Student: An arginine on this target meets both an aspartate and the backbone of the binder's tail. Which proteins are these?

Tutor: The target is adenine phosphoribosyltransferase from Bosea, and the binder is a 63-residue minibinder. Every structure and outcome here is a computational prediction, not an assay result.

Student: The target sequence is: MDTASTSEPKMMDSPAFPHRRWKNHPVPGVDFPDATSFTSNPRWMRAACEALSARLDKEIDLLAGIDIGGLGFAGALALRNGLGFIDIRKVGSIRADVVRSLAANYELGNGIALSKGQALEGRAVAIIDDCLMTGGTALATAQLLRRLGARCTHALFVFELEGLGGRERLSRAGMVVHSLQKLPPAQPE

The starting binder is: MLEFLQDAAKVNAPALKKLRKKFKKDLKKVEKKVKKAQKAGDDERVAELSFDFMGKHPIFFFY

Co-folded model of the target and the binder:
């Protein structure tokens, strides 16, 4: 036996998580995969948390859950792994009075906000969300966390929609991306 | 802010081909307005233009 070439271990796929697809949401040709279809079932929720935990790099010492679909997974994953988590909120308005009000209590990023007072310098943070599409929110989150002194190079998702460029976008920004289940952008006809 | 908007134009999203064309066309228009506001030192206008643009193209920024 003269070849020591290790065939790369095949990544074991996670279970196929039950989910409804919201047709043409958020845009035509994209069908949003609704994780709430399975999260109310304790066996499926446990399976998702175990699969996410198996992909969590051991250097990670803090989780960042993205509003809204990522928060439940971030909390469950943090508890399971003996970690804390922070919440990343989406900001829909930029009127000057709203910005001033938010800035009193939040660190602001590109369309997102994080409560002030988090001790982030030197922390290794992983981003948690339910679905990766184009990666815009996760990218903005990584940029904000890095600006605040964290190391943010990992992102974990339950679903990933193919053909929307999110993985490549995040990889270009120095992120290692994990997803439990890859899906087509729209349901097959 | 402007760099974040411009980065979204690099997204290779074959499933969004028509939306990417619309996005890039609109980005050229908003870039001109943002650069004008930056030259005038109007940071509130820069933010307003940028977030309005993100709201018109949410698939590239909020997902």
């Amino acid at each position: 036996m003269d070849t020591a070439s290790t065939s790369e271990p095949k990544m074991m796929d996670s279970p196929a998580f039950p989910h409804r697809r919201w047709k043409n949401h958020p845009v035509p040709g994209v069908d949003f995969p609704d994780a709430t279809s399975f999260t109310s079932n304790p066996r499926w929720m446990r399976a998702a948390c175990e699969a996410l935990s198996a992909r969590l790099d051991k250097e990670i010492d803090l989780l960042a859950g993205i509003d809204i679909g990522g928060l439940g997974f971030a909390g469950a994953l943090a508890l399971r792994n003996g970690l804390g988590f922070i919440d990343i909120r989406k900001v829909g308005s930029i009127r000057a009075d709203v910005v001033r009000s938010l800035a009193a209590n939040y660190e602001l990023g590109n369309g997102i906000a994080l409560s002030k007072g988090q001790a982030l310098e030197g922390r290794a943070v992983a981003i948690i969300d339910d679905c990766l599409m184009t990666g815009g929110t996760a990218l903005a989150t990584a940029q904000l966390l890095r600006r605040l002194g964290a190391r943010c190079t990992h992102a974990l998702f339950v679903f990933e929609l193919e053909g929307l460029g999110g993985r490549e976008r995040l990889s270009r920004a120095g992120m290692v991306v994990h997803s439990l289940q890859k899906l087509p952008p729209a349901q097959p006809e | 802010m402007l760099e974040f908007l411009q980065d979204a134009a690099k997204v290779n999203a074959p499933a969004l081909k028509k939306l990417r064309k619309k996005f890039k066309k609109d980005l050229k228009k908003v870039e001109k307005k943002v650069k004008k506001a930056q030259k005038a030192g109007d940071d509130e206008r820069v933010a307003e233009l940028s977030f309005d643009f993100m709201g018109k193209h949410p698939i590239f920024f909020f997902y």

The first candidate changes that baseline's E to K at position 31 and F to Q at position 51. E31 has no steady contact, while F51 packs against the target's I94, N110 and G111. Is predicted binding gained or reduced?

Tutor: Neither; it's about unchanged, so the baseline stays. K31 also lacks steady contact. Q51 hydrogen-bonds with the target's S93 and I94, perhaps offsetting the lost packing.

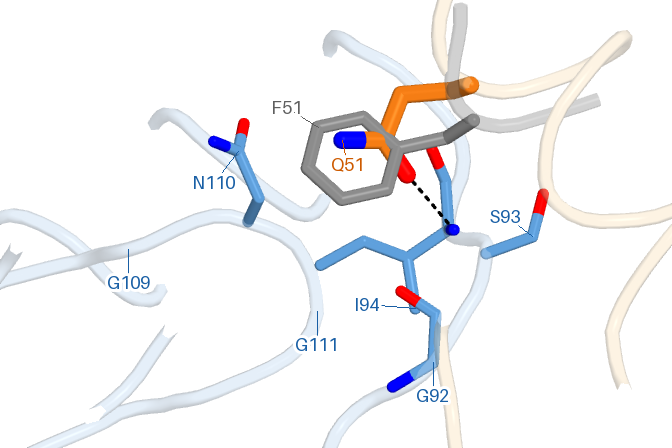
F to Q at position 51 near the target's S93, I94 and N110, with the old side chain gray, the new one orange and target residues blue. These views use one predicted model apiece and draw its polar contacts as dashes; only those that persist from model to model count as bonds in the text.

Student: Do A to V at position 9 and Q to E at position 38, both without steady target contacts, strengthen or weaken the modelled complex?

Tutor: They weaken it and are dropped. Neither new residue engages the target. The binder's I59 stops packing on the target's T134, but the contacts don't explain why.

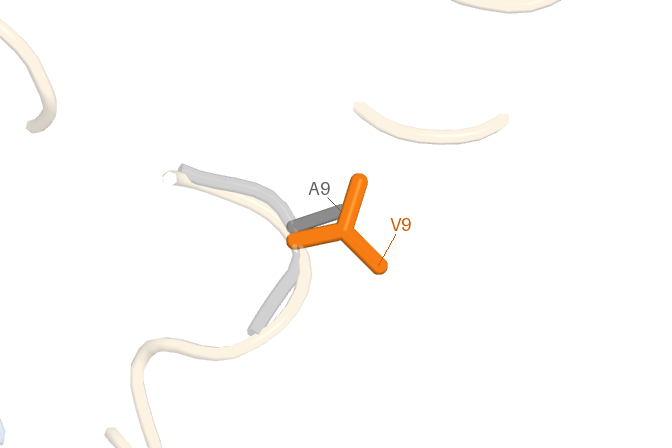
A to V at position 9, with no target residue close enough to draw.

Student: Next come A to F at position 15 and L to K at position 19. A15 shares a backbone hydrogen bond with the target's G163 and touches P185; L19 rests on its V27. Is predicted binding lower or higher?

Tutor: Lower, so both are discarded. The P185 and V27 contacts persist, but the G163 bond goes. The ring may fit poorly, or lysine's charge may suit the nonpolar valine badly; the pair doesn't separate these.

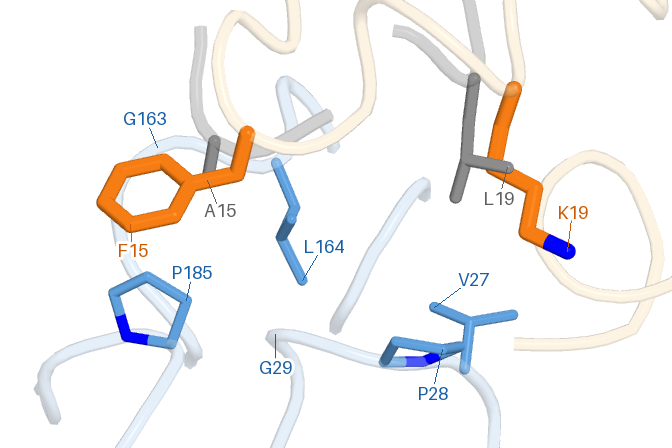
A to F at position 15 and L to K at position 19, near the target's V27, G163 and P185.

Student: Now M to F at position 1 and F to S at position 4. Both old residues touch the target's N110, and F4 also covers L139 and A140. Is computed binding gained or reduced?

Tutor: Greatly reduced; neither is kept. F1 packs on N110 and S4 hydrogen-bonds to it, but serine no longer covers L139 and A140. Exposing that hydrophobic patch is the likely cost, though the substitutions come together.

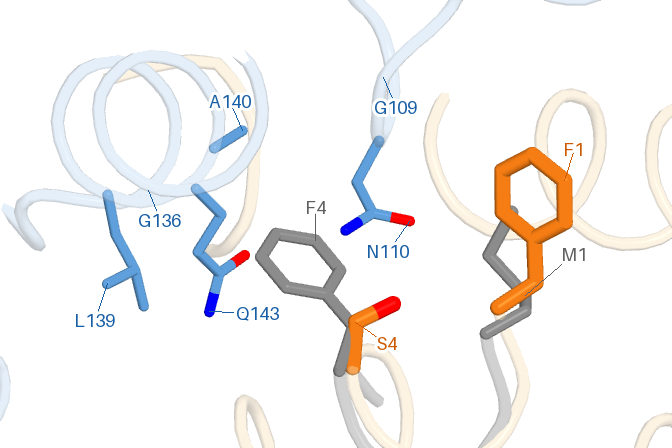
M to F at position 1 and F to S at position 4, near the target's N110, L139 and A140.

Student: Does A to G at position 13, where alanine packs against the target's L164, strengthen or weaken the predicted complex?

Tutor: It does neither, and alanine stays. Glycine only grazes the target's G163, suggesting the methyl group contributes little.

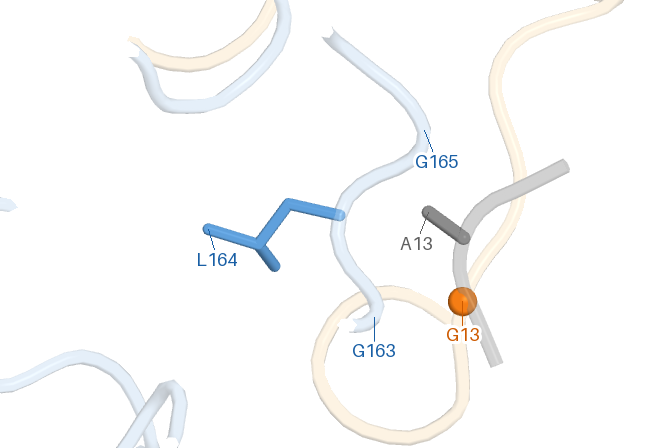
A to G at position 13, beside the target's G163 and L164.

Student: The binder's V11 lies against the target's G165 and R169. Is predicted binding lower or higher after V to L at position 11?

Tutor: Higher, making this the baseline. Leucine keeps those contacts and reaches the target's T134, while the binder's N12 gains a backbone hydrogen bond with G165. The longer nonpolar side chain probably fills the space better.

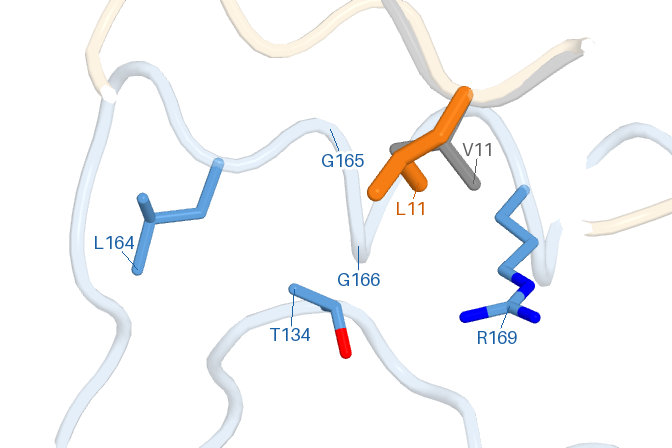
V to L at position 11, among the target's T134, G165 and R169.

Student: Take L to M at position 16 and Y to N at position 63. L16 touches the target's L164; Y63 packs on its P26 and M133 and makes backbone hydrogen bonds to M133 and T137. Is modelled binding gained or reduced?

Tutor: Neither, so the baseline holds. M16 keeps L164, while N63 retains only the M133 packing. The binder's F61 adds a bond to T137, which may compensate.

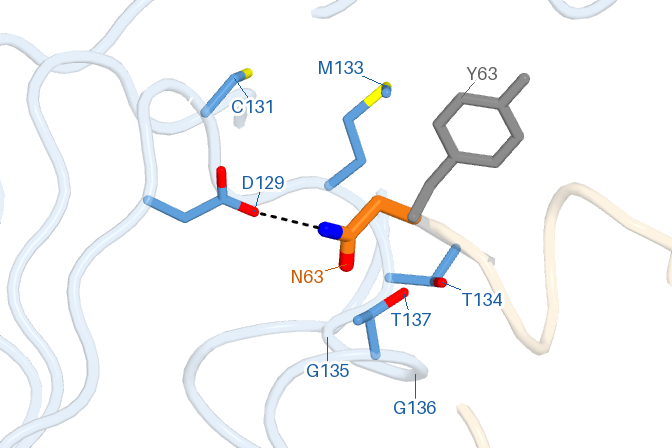
Y to N at position 63, near the target's M133 and T137.

Student: Does D to S at position 52, where the binder's backbone hydrogen-bonds to the target's S93, strengthen or weaken the computed complex?

Tutor: It does neither, and D52 remains. Serine makes no steady contact, and the binder's F51 also loses its bond to S93, so those bonds seem dispensable.

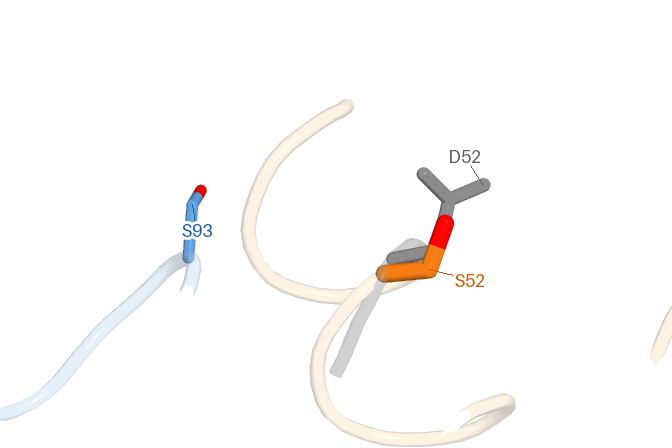
D to S at position 52, beside the target's S93.

Student: The binder's G55, in its third helix, only brushes the target's S93. Is predicted binding lower or higher after G to N at position 55?

Tutor: Far lower, so glycine stays. The variant has no reliable placement on the target. The helix may pass too close to the S93 loop to admit asparagine.

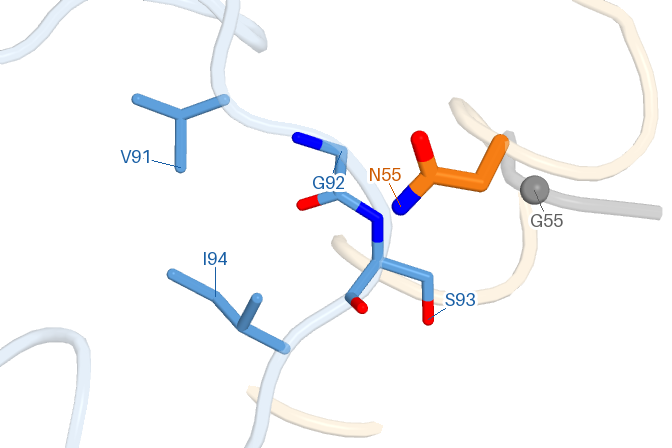
G to N at position 55, laid onto the baseline's pose near the target's G92, S93 and I94.

Student: The binder's F61 shares a backbone hydrogen bond with the target's T137. Is predicted binding gained or reduced with F to R at position 61?

Tutor: Sharply reduced, and it is rejected. The complex's arrangement becomes uncertain, so any reason is tentative. The ring may position the tail's backbone, and arginine would bring positive charge near the target's R169.

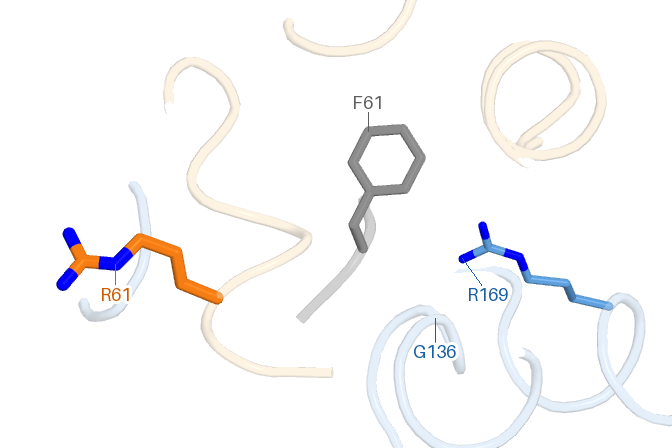
F to R at position 61, laid onto the baseline's pose near the target's G136 and R169.

Student: Consider F to Q at position 51 with F to W at position 61. F51 now touches the target's S93 and V99, with a backbone bond to S93, and F61 bonds to its T137. Do they strengthen or weaken the modelled complex?

Tutor: They weaken it and are left behind. Q51 hydrogen-bonds with S93 and I94, while W61 loses the T137 bond and only skims the surface. Since Q51 was tolerated in another pairing, I suspect the larger ring displaces the tail.

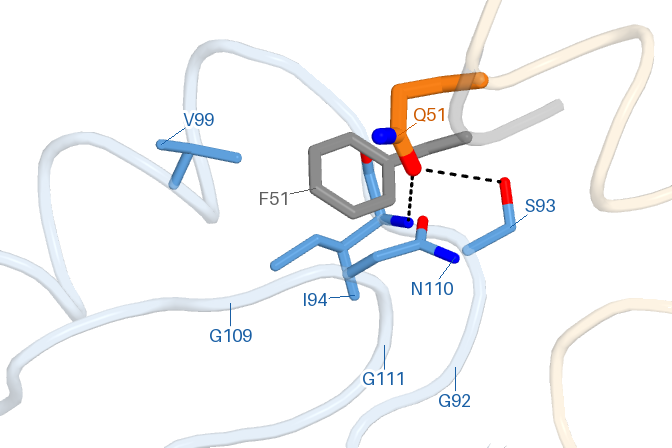
F to Q at position 51, near the target's S93, I94 and V99.

Student: Is predicted binding lower or higher after A to Y at position 13, where alanine touches the target's L164?

Tutor: Much lower; alanine stays. Tyrosine still touches L164, but the binder's N12 loses its bond to the target's G165. With glycine tolerated here, bulk probably pushes the loop out of place.

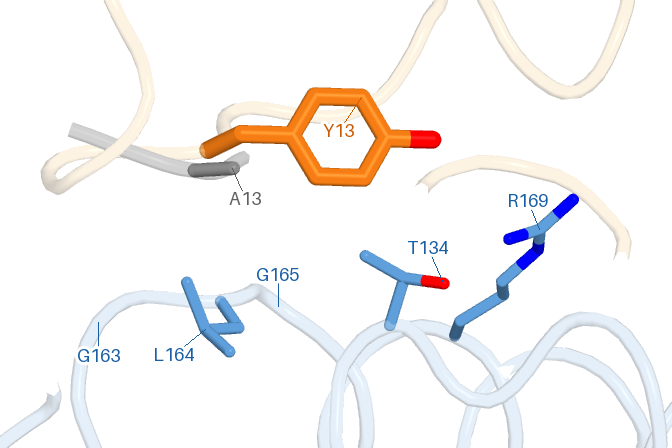
A to Y at position 13, near the target's L164 and G165.

Student: Is computed binding gained or reduced with L to M at position 19, which rests on the target's V27?

Tutor: Neither; the baseline stands. Methionine keeps that contact, plausibly because it offers similar nonpolar bulk.

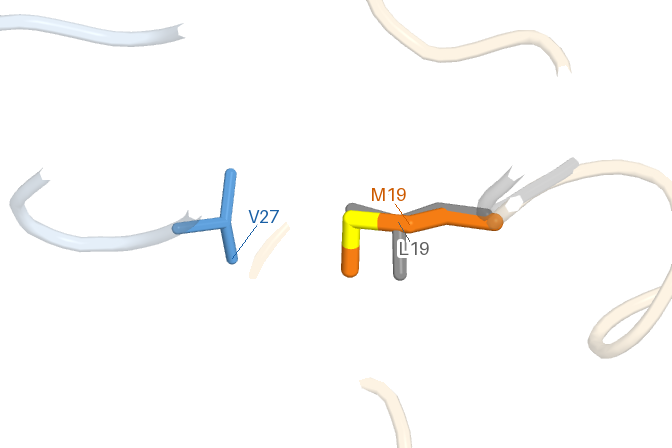
L to M at position 19, beside the target's V27.

Student: Then A to R at position 15 and F to T at position 62. A15 bonds to the target's G163 and touches P185. F62 packs on its G92 and G111, with backbone bonds to K90 and T137. Do they strengthen or weaken the predicted complex?

Tutor: They do neither and aren't adopted. R15 keeps P185 and trades G163 for a hydrogen bond to the target's G29 backbone. T62 loses the packing but keeps its backbone bonds, which may matter more than the ring.

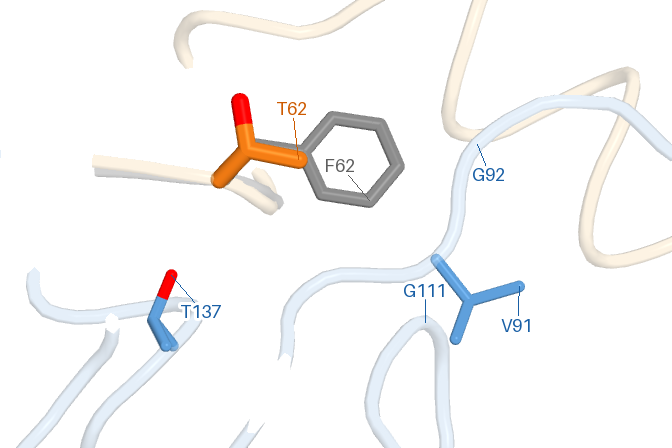
F to T at position 62, near the target's G92, G111 and T137.

Student: What about K to Q at position 10 and A to V at position 15? K10 lies against the target's R172, and A15 meets its G163 and P185. Is predicted binding lower or higher?

Tutor: Higher, and both enter the baseline. Q10 hardly reaches R172, and V15 shifts to the target's G29. The binder's A47 and E48 gain contacts with the target's V99, R95 and A96, but they did so in the previous candidate without benefit. Removing a positive charge beside R172 may help, as may valine's compact packing; neither is isolated.

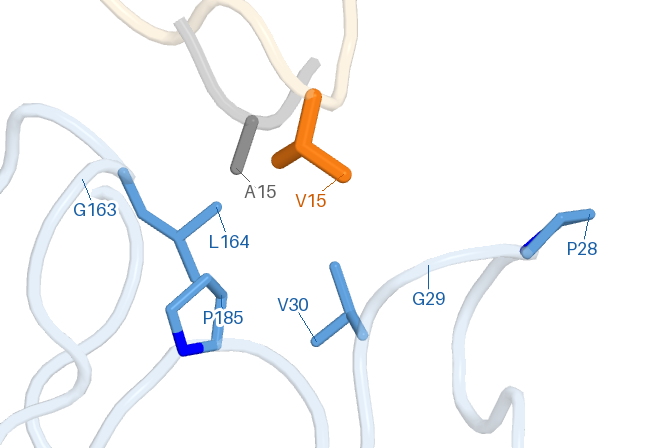
A to V at position 15, near the target's G29, G163 and P185.

Student: Which design is best overall, and what does this target want?

Tutor: This one, with Q10, L11 and V15, has a confidently modelled interface and is predicted to bind better than the start: MLEFLQDAAQLNAPVLKKLRKKFKKDLKKVEKKVKKAQKAGDDERVAELSFDFMGKHPIFFFY

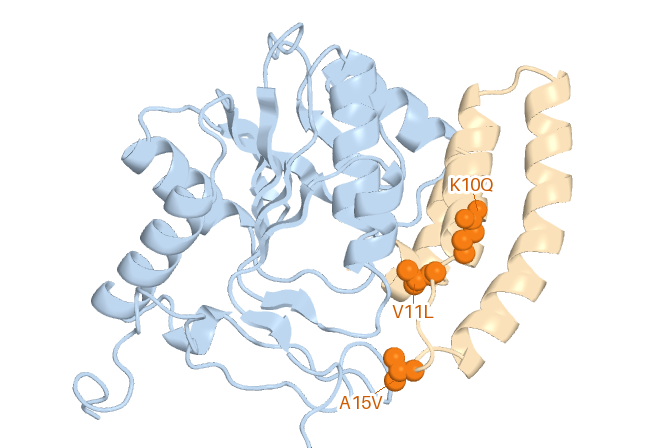
The final complex, target pale blue and binder pale orange, with side chains that differ from the start as orange spheres.

Tutor: The predictions favor hydrophobic cover: the binder's F4 over the target's L139 and A140, leucine at 11 against T134, G165 and R169, and leucine or methionine at 16 and 19 against L164 and V27. Neutral Q10 and compact V15 are favored as a pair. The binder's D7 and E44 form salt bridges with the target's R169, R172 and R100, though neither is varied.

The binder's tail, positions 59 to 63, supplies backbone hydrogen bonds to the target's K90, M133, T134, T137 and R169. There the predictions favor phenylalanine at 61, while 62 and 63 appear more forgiving. They favor a small residue at 13 and glycine at 55, and disfavor tyrosine at 13, asparagine at 55, arginine and probably tryptophan at 61, and probably a small polar residue at 4.